# Mutating a nanobody against an Eph LBD domain-containing protein

The target is an Eph LBD domain-containing protein from Euteleostomi.

Target sequence: NDTRYVLSYHSWEEVSGYDDSMSPIRTYQVCNVRQPNQNNWLRTDFIPRKGVLRVYVELKFSVRDCASIPNIPGSCKETFNLFYYESDGDTATDNSPLWRENPYVKVDTIAPDESFSLLEAGRINTKVRSFGPLSRDGFYLAFQDLGACMSLISVRVFFKKCSTTIANFSVPSSLHLLCCSEEQHTNIVSRTGGRER

Starting nanobody, numbered sequentially along the chain: QVQLQESGGGLVQPGGSLRLSCAASGSIGIILLMGWYRQTPGNQRELVATIFFSGVTDYADSLKGRFTISRENAENTVYLQMNSLKPEDTAIYYCKYILIGSSGDGLDYWGQGTQVTVSS

Here is the predicted structure of the unmutated complex.
Amino acid sequence: NDTRYVLSYHSWEEVSGYDDSMSPIRTYQVCNVRQPNQNNWLRTDFIPRKGVLRVYVELKFSVRDCASIPNIPGSCKETFNLFYYESDGDTATDNSPLWRENPYVKVDTIAPDESFSLLEAGRINTKVRSFGPLSRDGFYLAFQDLGACMSLISVRVFFKKCSTTIANFSVPSSLHLLCCSEEQHTNIVSRTGGRER
Amino acid sequence: QVQLQESGGGLVQPGGSLRLSCAASGSIGIILLMGWYRQTPGNQRELVATIFFSGVTDYADSLKGRFTISRENAENTVYLQMNSLKPEDTAIYYCKYILIGSSGDGLDYWGQGTQVTVSS
């Protein structure tokens, strides 16, 4: 008999809406703080590198303090992990690459700012991280939750690209490092690690 | 535009109960947090209770067991059930919503307040 085992808890959920100007808002939420051994993954769509070597990622998110939750297990977390995966083309599927560090490359563990007041509950944090050098056609970003209660509100990808338009007349080579910033918003495609459907 | 409408306040005897409600209308979008705060004359507002998007609640330590925050998912309404009321619970009670704005910033909205008076 081929018995499939369905996990009893939910992974990241998309929560969508519109603001006053009818601009779409998409967020991703997870809150399995009372269940140990959480390993919930969320991945973006394929993001073309467009020739850049270093990528910057701005994250806006809100995380609930574990101490404010009554009778909370010691497995409750206040952080999440940021990963990337390089690829030549849009090749990722629900089952490939595996939802784990290696082949995903960890960028950092992301934590909220320290809070000194209960009036600051639900405050949105902004953090920026970068990674590189990149060599493939593009990449995916991934977010791993290990047991936090949080909302991932905004993921913005941008590139700092130094101008080379003065290279024909530049005397010191350091003048070739003039940087320009480009912003690119990224759509998020949700998949959970450790669950099969 | 978002508008908050509070109701349920009033005069009650010590030991009594009241249920406050706060309904949000307008362009709600996505609610990150709903909550109740209270204020007595000459004092700063203090937290009573909050409820996160996930349903996870938090309470001021002194009010645990007597007050319960809850929400009605379909109607964007938050409630505060207040039991075993004491004269020191007399205050103006304000609801608060935090909504997510288009830039990913939080937008705080407050109600106009509803009076709760506990006296014999």

All structures here come from modelling, and every effect on binding is computed from them, not measured.

## 1. Ile100Glu

The binder's Ile100, in CDR3, rests against the target's strand residues Thr27 and Ile153. What happens when it becomes glutamate?

Prediction: Computed binding goes down sharply, and the starting design remains the template for further mutations. The variant cannot be placed reliably on the target, so its contacts are unknown. A charge is probably costly in this largely nonpolar spot.

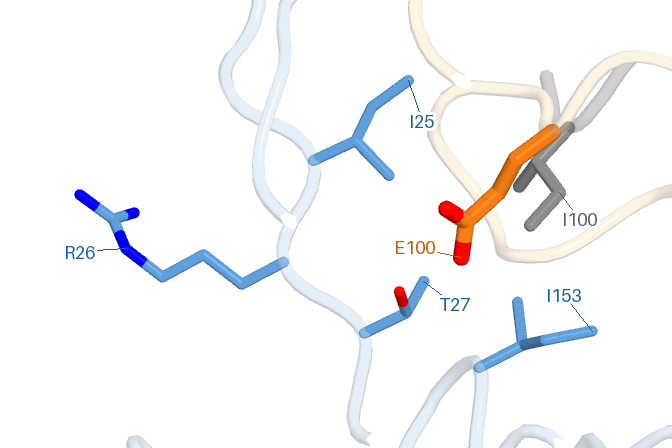
Ile100Glu overlaid on the template's pose, with the old side chain gray, the new one orange, and target residues Ile25, Thr27 and Ile153 blue. The close-ups each come from a single predicted structure, whose polar contacts are dashed; the text counts only contacts that most of the models share.

## 2. Val56Arg and Ser103Phe

Val56 in CDR2 touches target Arg64 and Ile69, while Ser103 in CDR3 has a backbone hydrogen bond to target Lys60. How do arginine at 56 and phenylalanine at 103 fare together?

Prediction: The pair sends computed binding far down, and neither mutation is kept. No dependable pose emerges. Repulsion from Arg64 or crowding by the new ring could be responsible, but the effects cannot be separated.

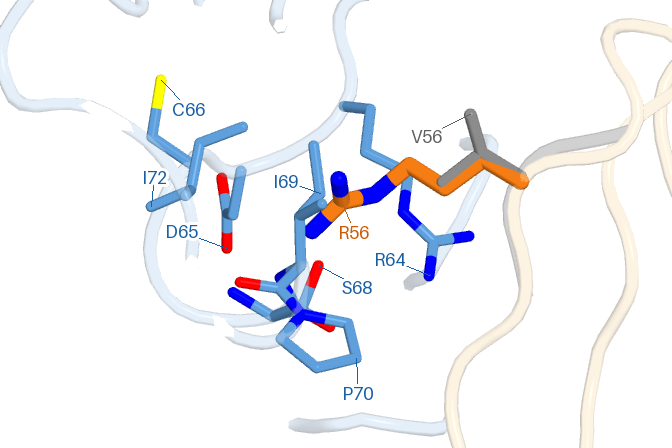
Val56Arg overlaid on the template's pose, near target Arg64, Ser68, Ile69 and Pro70.

## 3. Ser54Phe

Ser54 in CDR2 contacts only Cys31 of the target. What does phenylalanine do here?

Prediction: Computed binding goes up, and this variant becomes the template. Phe54 keeps Cys31 and reaches the target's strand residues Glu13, Gln29 and Val30. Elsewhere, binder Phe53 picks up target Cys149, and binder Ile98 meets target Gly122. The broad ring likely covers surface that serine leaves open.

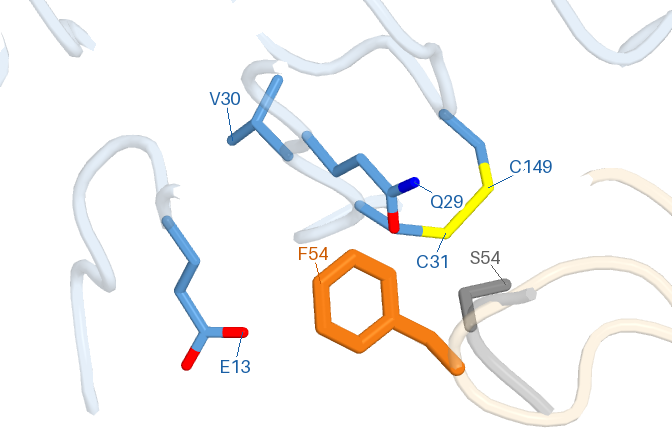
Ser54Phe with target Glu13, Gln29, Val30, Cys31 and Cys149.

## 4. Ile31Val and Leu32Phe

In CDR1, Ile31 has no lasting target contact, while Leu32 lies against target Ser62, Gly122 and Ile124. What if they become valine and phenylalanine, respectively?

Prediction: Computed binding goes down steeply, so the template stands. Val31 makes no steady contact either, and Phe32 retains only Ser62. The binder shifts, losing contacts with target Asp20, Ala121 and Gly122. The ring may not fit leucine's space, though Ile31Val could also contribute.

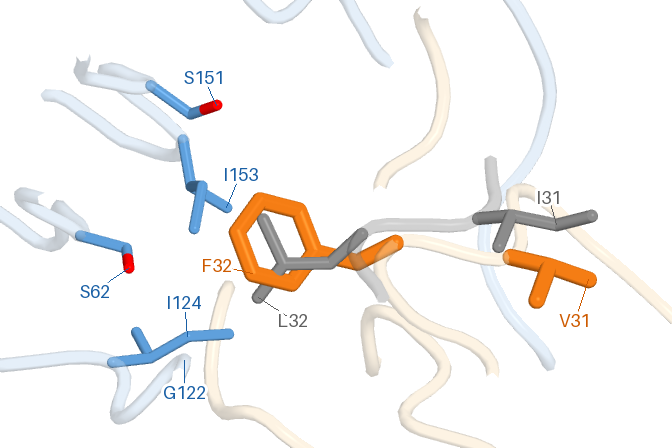
Leu32Phe and Ile31Val with target Ser62, Gly122 and Ile124.

## 5. Gly55Asp and Gly101His

Gly55 in CDR2 has no regular partner on the target, and Gly101 in CDR3 just grazes target Ile25. What follows from aspartate at 55 and histidine at 101?

Prediction: With both mutations, computed binding goes up, and they join the template. Asp55 finds no steady partner, but His101 lies against target Asp19 and hydrogen-bonds to it. Binder Ser102 adds a backbone hydrogen bond to Asp19, while binder Ile100 loses target Thr27. The polar contacts may help, as may stiffer loops once the glycines are gone; neither mutation can take sole credit.

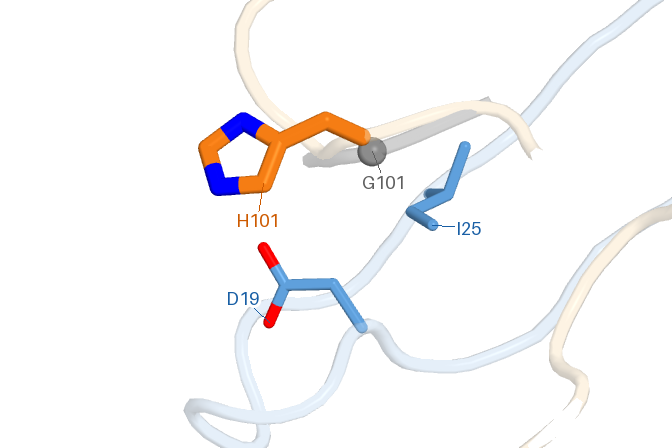
Gly101His beside target Asp19 and Ile25.

## 6. Phe52Arg

Phe52 in CDR2 sits against target Arg64 and Gly122. How does arginine compare?

Prediction: Computed binding goes down by a wide margin, and Phe52 stays. Arg52 still touches Arg64, bringing like charges together, which probably explains the drop. Binder Ile30 and Asp58 also lose target Gly17 and Ser68, respectively, and the hydrogen bond from His101 to target Asp19 disappears.

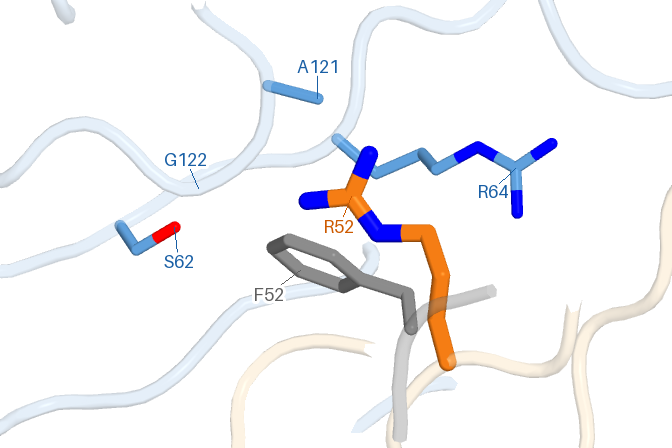
Phe52Arg with target Ser62, Arg64, Ala121 and Gly122.

## 7. Phe54Ile

The binder's Phe54 spans target Glu13, Gln29, Val30 and Cys31. What is the effect of isoleucine, another hydrophobic residue?

Prediction: It takes computed binding down, leaving the template as it was. Ile54 touches only Cys31. Hydrophobicity alone seems insufficient without the ring's reach.

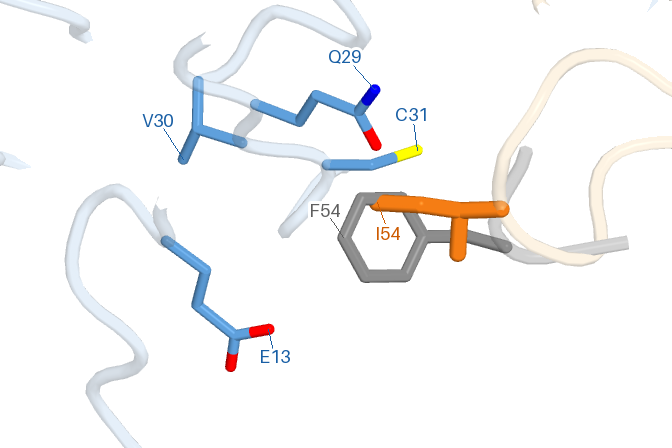
Phe54Ile with target Glu13, Gln29, Val30 and Cys31.

## 8. Thr50Asn

Thr50 in CDR2 only brushes target Arg64 and Ala121. What comes of asparagine here?

Prediction: Computed binding holds about level, and the mutation is not kept. Asn50 skims target Leu118 and Ala121. Binder Phe52 gains Ala121, while binder Asp58 loses target Ser68. Position 50 appears too lightly engaged for this swap to matter.

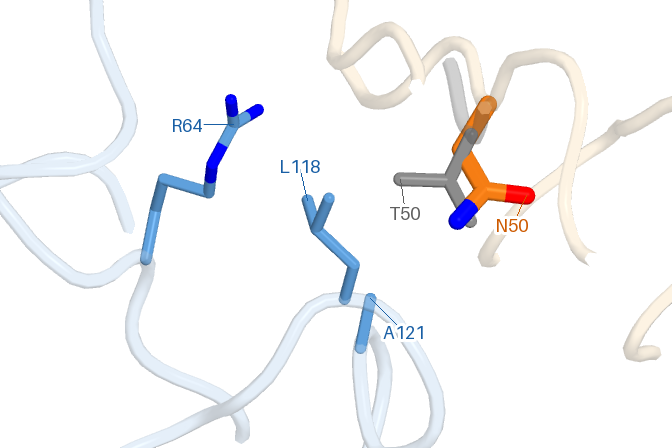
Thr50Asn near target Arg64, Leu118 and Ala121.

## 9. Thr57Ile

Thr57 in CDR2 makes a backbone hydrogen bond to target Arg64. What if it becomes isoleucine?

Prediction: There is little change in computed binding, and the template keeps threonine. Ile57 lacks the hydrogen bond and faintly touches target Ser68, which binder Asp58 no longer contacts. Those interactions may contribute little.

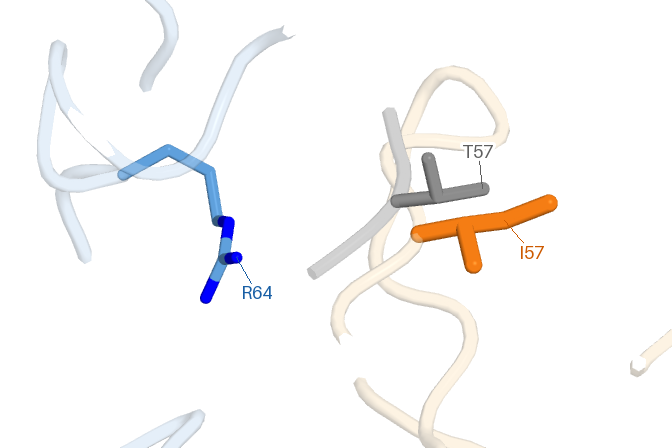
Thr57Ile beside target Arg64.

## 10. Phe54Pro

How does proline fare in place of binder Phe54, whose ring covers target Glu13, Gln29, Val30 and Cys31?

Prediction: Computed binding goes down, so Phe54 is retained. Pro54 meets target Cys31 and Cys149 but misses the strand residues, and binder Asp58 loses target Ser68. Reduced coverage is the likely cause, perhaps along with proline's backbone restriction.

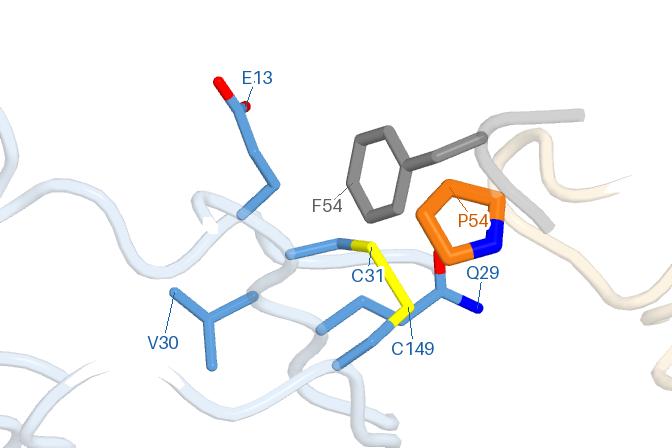
Phe54Pro with target Glu13, Gln29, Val30, Cys31 and Cys149.

## 11. Ile100Val

In the current template, binder Ile100 leans on target Ile153. What does shortening it to valine do?

Prediction: Computed binding stays about the same, and isoleucine remains. Val100 contacts target Ile25 instead. Unlike glutamate, valine preserves the branched, nonpolar character that this site seems to prefer.

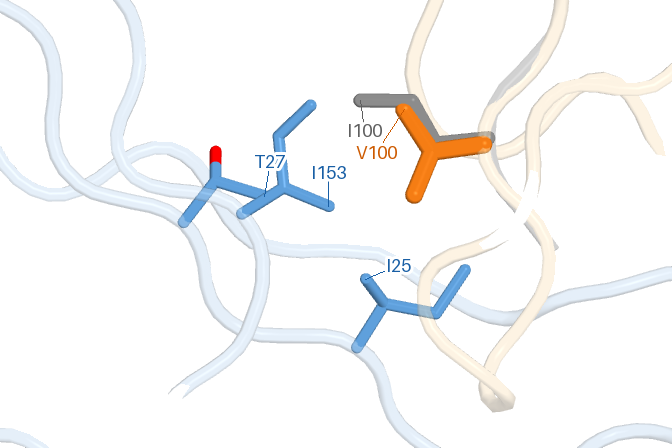
Ile100Val with target Ile25, Thr27 and Ile153.

## 12. Phe54Ser

Binder Phe54 lies across target Glu13, Gln29, Val30 and Cys31. What happens if it returns to serine, now that Asp55 and His101 are present?

Prediction: The reversion brings computed binding down and is set aside. Ser54 has no stable contact. Binder Ser27, Gly29 and Ser102 gain hydrogen bonds to target Asp20, Tyr18 and Ser21, respectively, while His101 loses target Asp19 and Ile30 loses target Gly17. The new bonds apparently cannot make up for the missing ring.

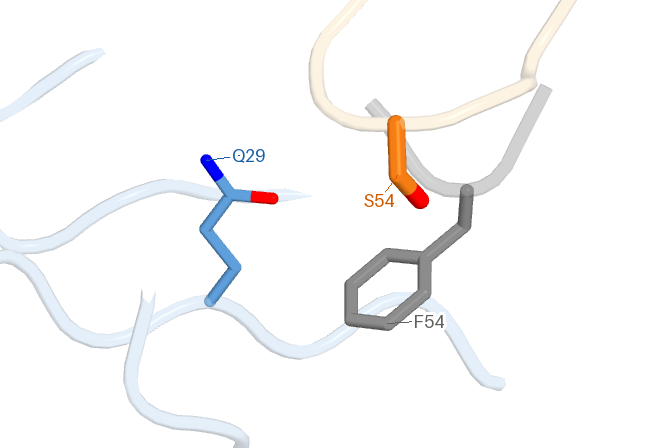
Phe54Ser near target Gln29, with the template overlaid on the variant's pose.

## 13. Val56Glu

Binder Val56 now nestles against target Arg64, Ile69 and Cys149. How does glutamate do there?

Prediction: Computed binding goes down, and valine stays. Glu56 forms salt bridges with target Arg34 and Arg64 and touches Cys31, but gives up Ile69 and Cys149. Pairing the charges probably fails to repay the lost nonpolar contact and the cost of stripping water from glutamate.

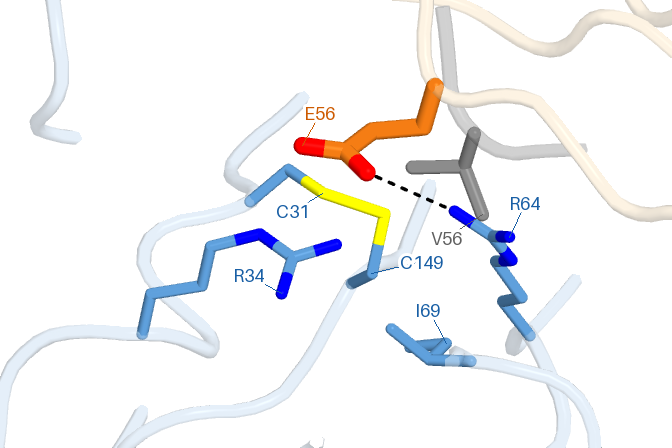
Val56Glu with target Cys31, Arg34, Arg64, Ile69 and Cys149.

## 14. Phe54Asn

What if asparagine replaces binder Phe54 against target Glu13, Gln29, Val30 and Cys31?

Prediction: Computed binding goes a long way down, and the template is unchanged. Asn54 touches Cys31 and hydrogen-bonds to its backbone. The pose moves, bringing binder Phe52 onto target Cys149 and binder Phe53 onto Val30 and Cys31. Losing the ring likely hurts again, and the rearrangement may add to the cost.

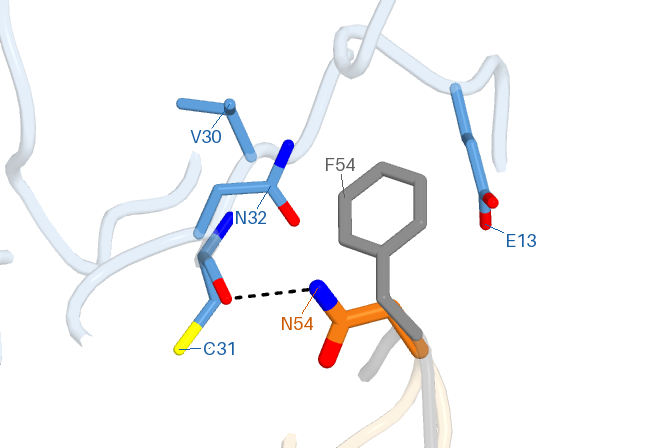
Phe54Asn near target Glu13, Val30, Cys31 and Asn32, with the template overlaid on the variant's pose.

## 15. Phe53Ile

Phe53 in CDR2 contacts target Gln29, Cys149, Met150 and Ser151. What does isoleucine do in its place?

Prediction: Computed binding goes up, making this the new template. Ile53 keeps the same partners. In CDR1, Ser27 gains contact with target Asp19 and a hydrogen bond to Asp20, and Gly29 bonds backbone to backbone with target Tyr18. In CDR3, His101 loses Asp19 and Ser102 loses target Ser23. The smaller side chain may let CDR1 settle better, though its own contacts do not explain the gain.

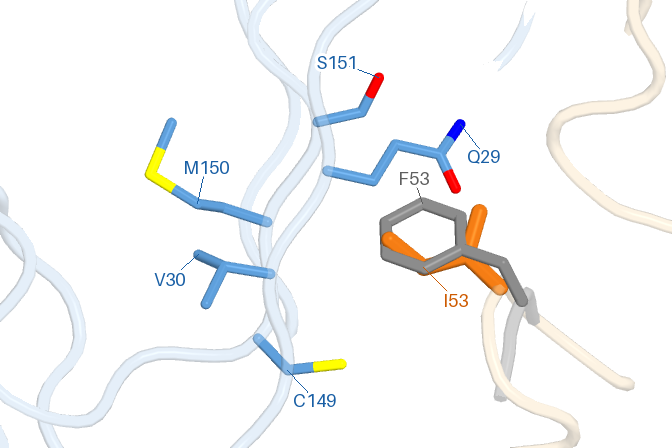
Phe53Ile with target Gln29, Cys149, Met150 and Ser151.

## 16. Leu33Val

Leu33 in CDR1 rests on target Ala121. What results from trimming it to valine?

Prediction: Computed binding hardly moves, and the template keeps leucine. Val33 only grazes target Ala121 and Gly122. The CDR1 contacts gained with Phe53Ile vanish while the lost CDR3 contacts return, suggesting a roughly even trade.

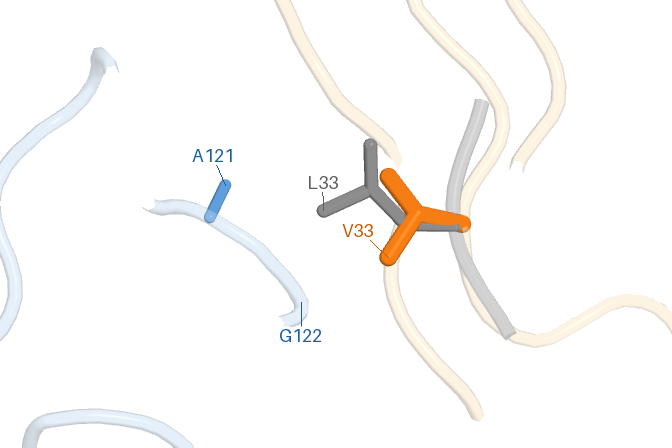
Leu33Val beside target Ala121 and Gly122.

## 17. Ile100Asp

Binder Ile100 touches target Thr27 and Ile153 in this template. How does aspartate compare?

Prediction: With aspartate, computed binding goes down, and Ile100 is kept. Asp100 holds only Ile153. Binder Leu32 trades target Ser62 for Ile153, and binder Gly104 gains a backbone hydrogen bond to target Lys60, while CDR1 loses contacts with target Tyr18 and Asp19. As with glutamate, a negative charge seems ill suited to this patch.

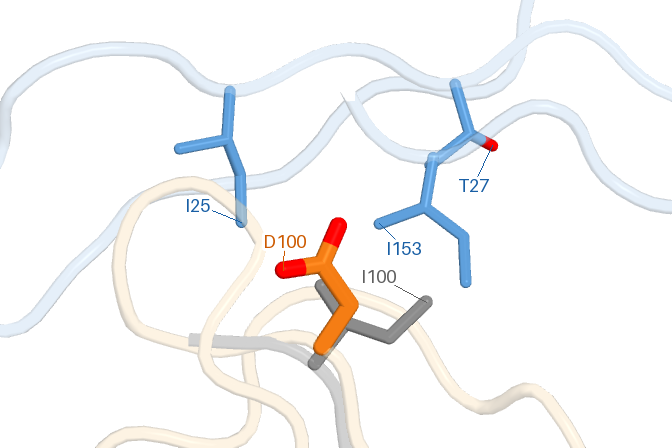
Ile100Asp with target Ile25, Thr27 and Ile153.

## Which design comes out best?

Variant 15 does, carrying Phe53Ile, Ser54Phe, Gly55Asp and Gly101His. Its computed binding is far above that of the starting design, and its interface is predicted with confidence.

Final sequence: QVQLQESGGGLVQPGGSLRLSCAASGSIGIILLMGWYRQTPGNQRELVATIFIFDVTDYADSLKGRFTISRENAENTVYLQMNSLKPEDTAIYYCKYILIHSSGDGLDYWGQGTQVTVSS

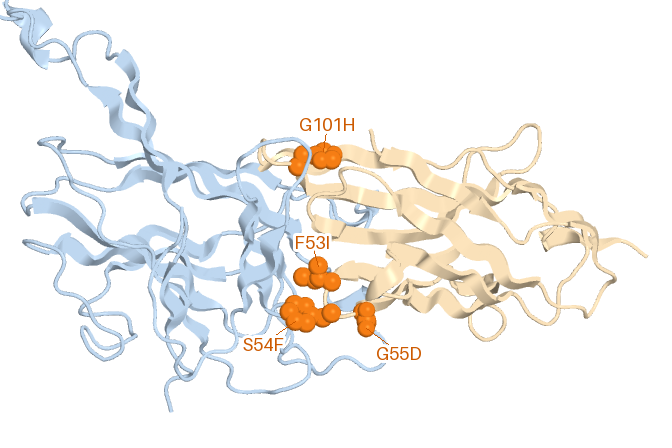
The whole final complex, with the target pale blue, the binder pale orange, and side chains that differ from the start as orange spheres.

## What does this target want from a binder?

The predictions favor well-fitted nonpolar side chains in CDR2. Phenylalanine at 54, over target Gln29, Val30 and Cys31, beats serine, isoleucine, proline and asparagine. Next door at 53, isoleucine beats phenylalanine. Phe52 and Val56 suit the surface around target Arg64. In CDR3, position 100 favors isoleucine or valine.

The modelled interface also rests on binder Ile30 and Leu32, on hydrogen bonds from CDR1 and CDR3 to the target loop from Tyr18 to Asp20, and on salt bridges from binder Asp58 and Asp105 to target Arg64 and Lys60, respectively. Their individual worth is untested. Asp55 and His101 are supported only as a pair, and the swaps at 33, 50 and 57 make little difference.

The predictions argue against acidic residues at 100, arginine at 52 and glutamate at 56, even though the last forms salt bridges. They also disfavor the pairs Val56Arg with Ser103Phe and Ile31Val with Leu32Phe. Overall, they favor keeping nonpolar contact over trading it for a new hydrogen bond or charge pair.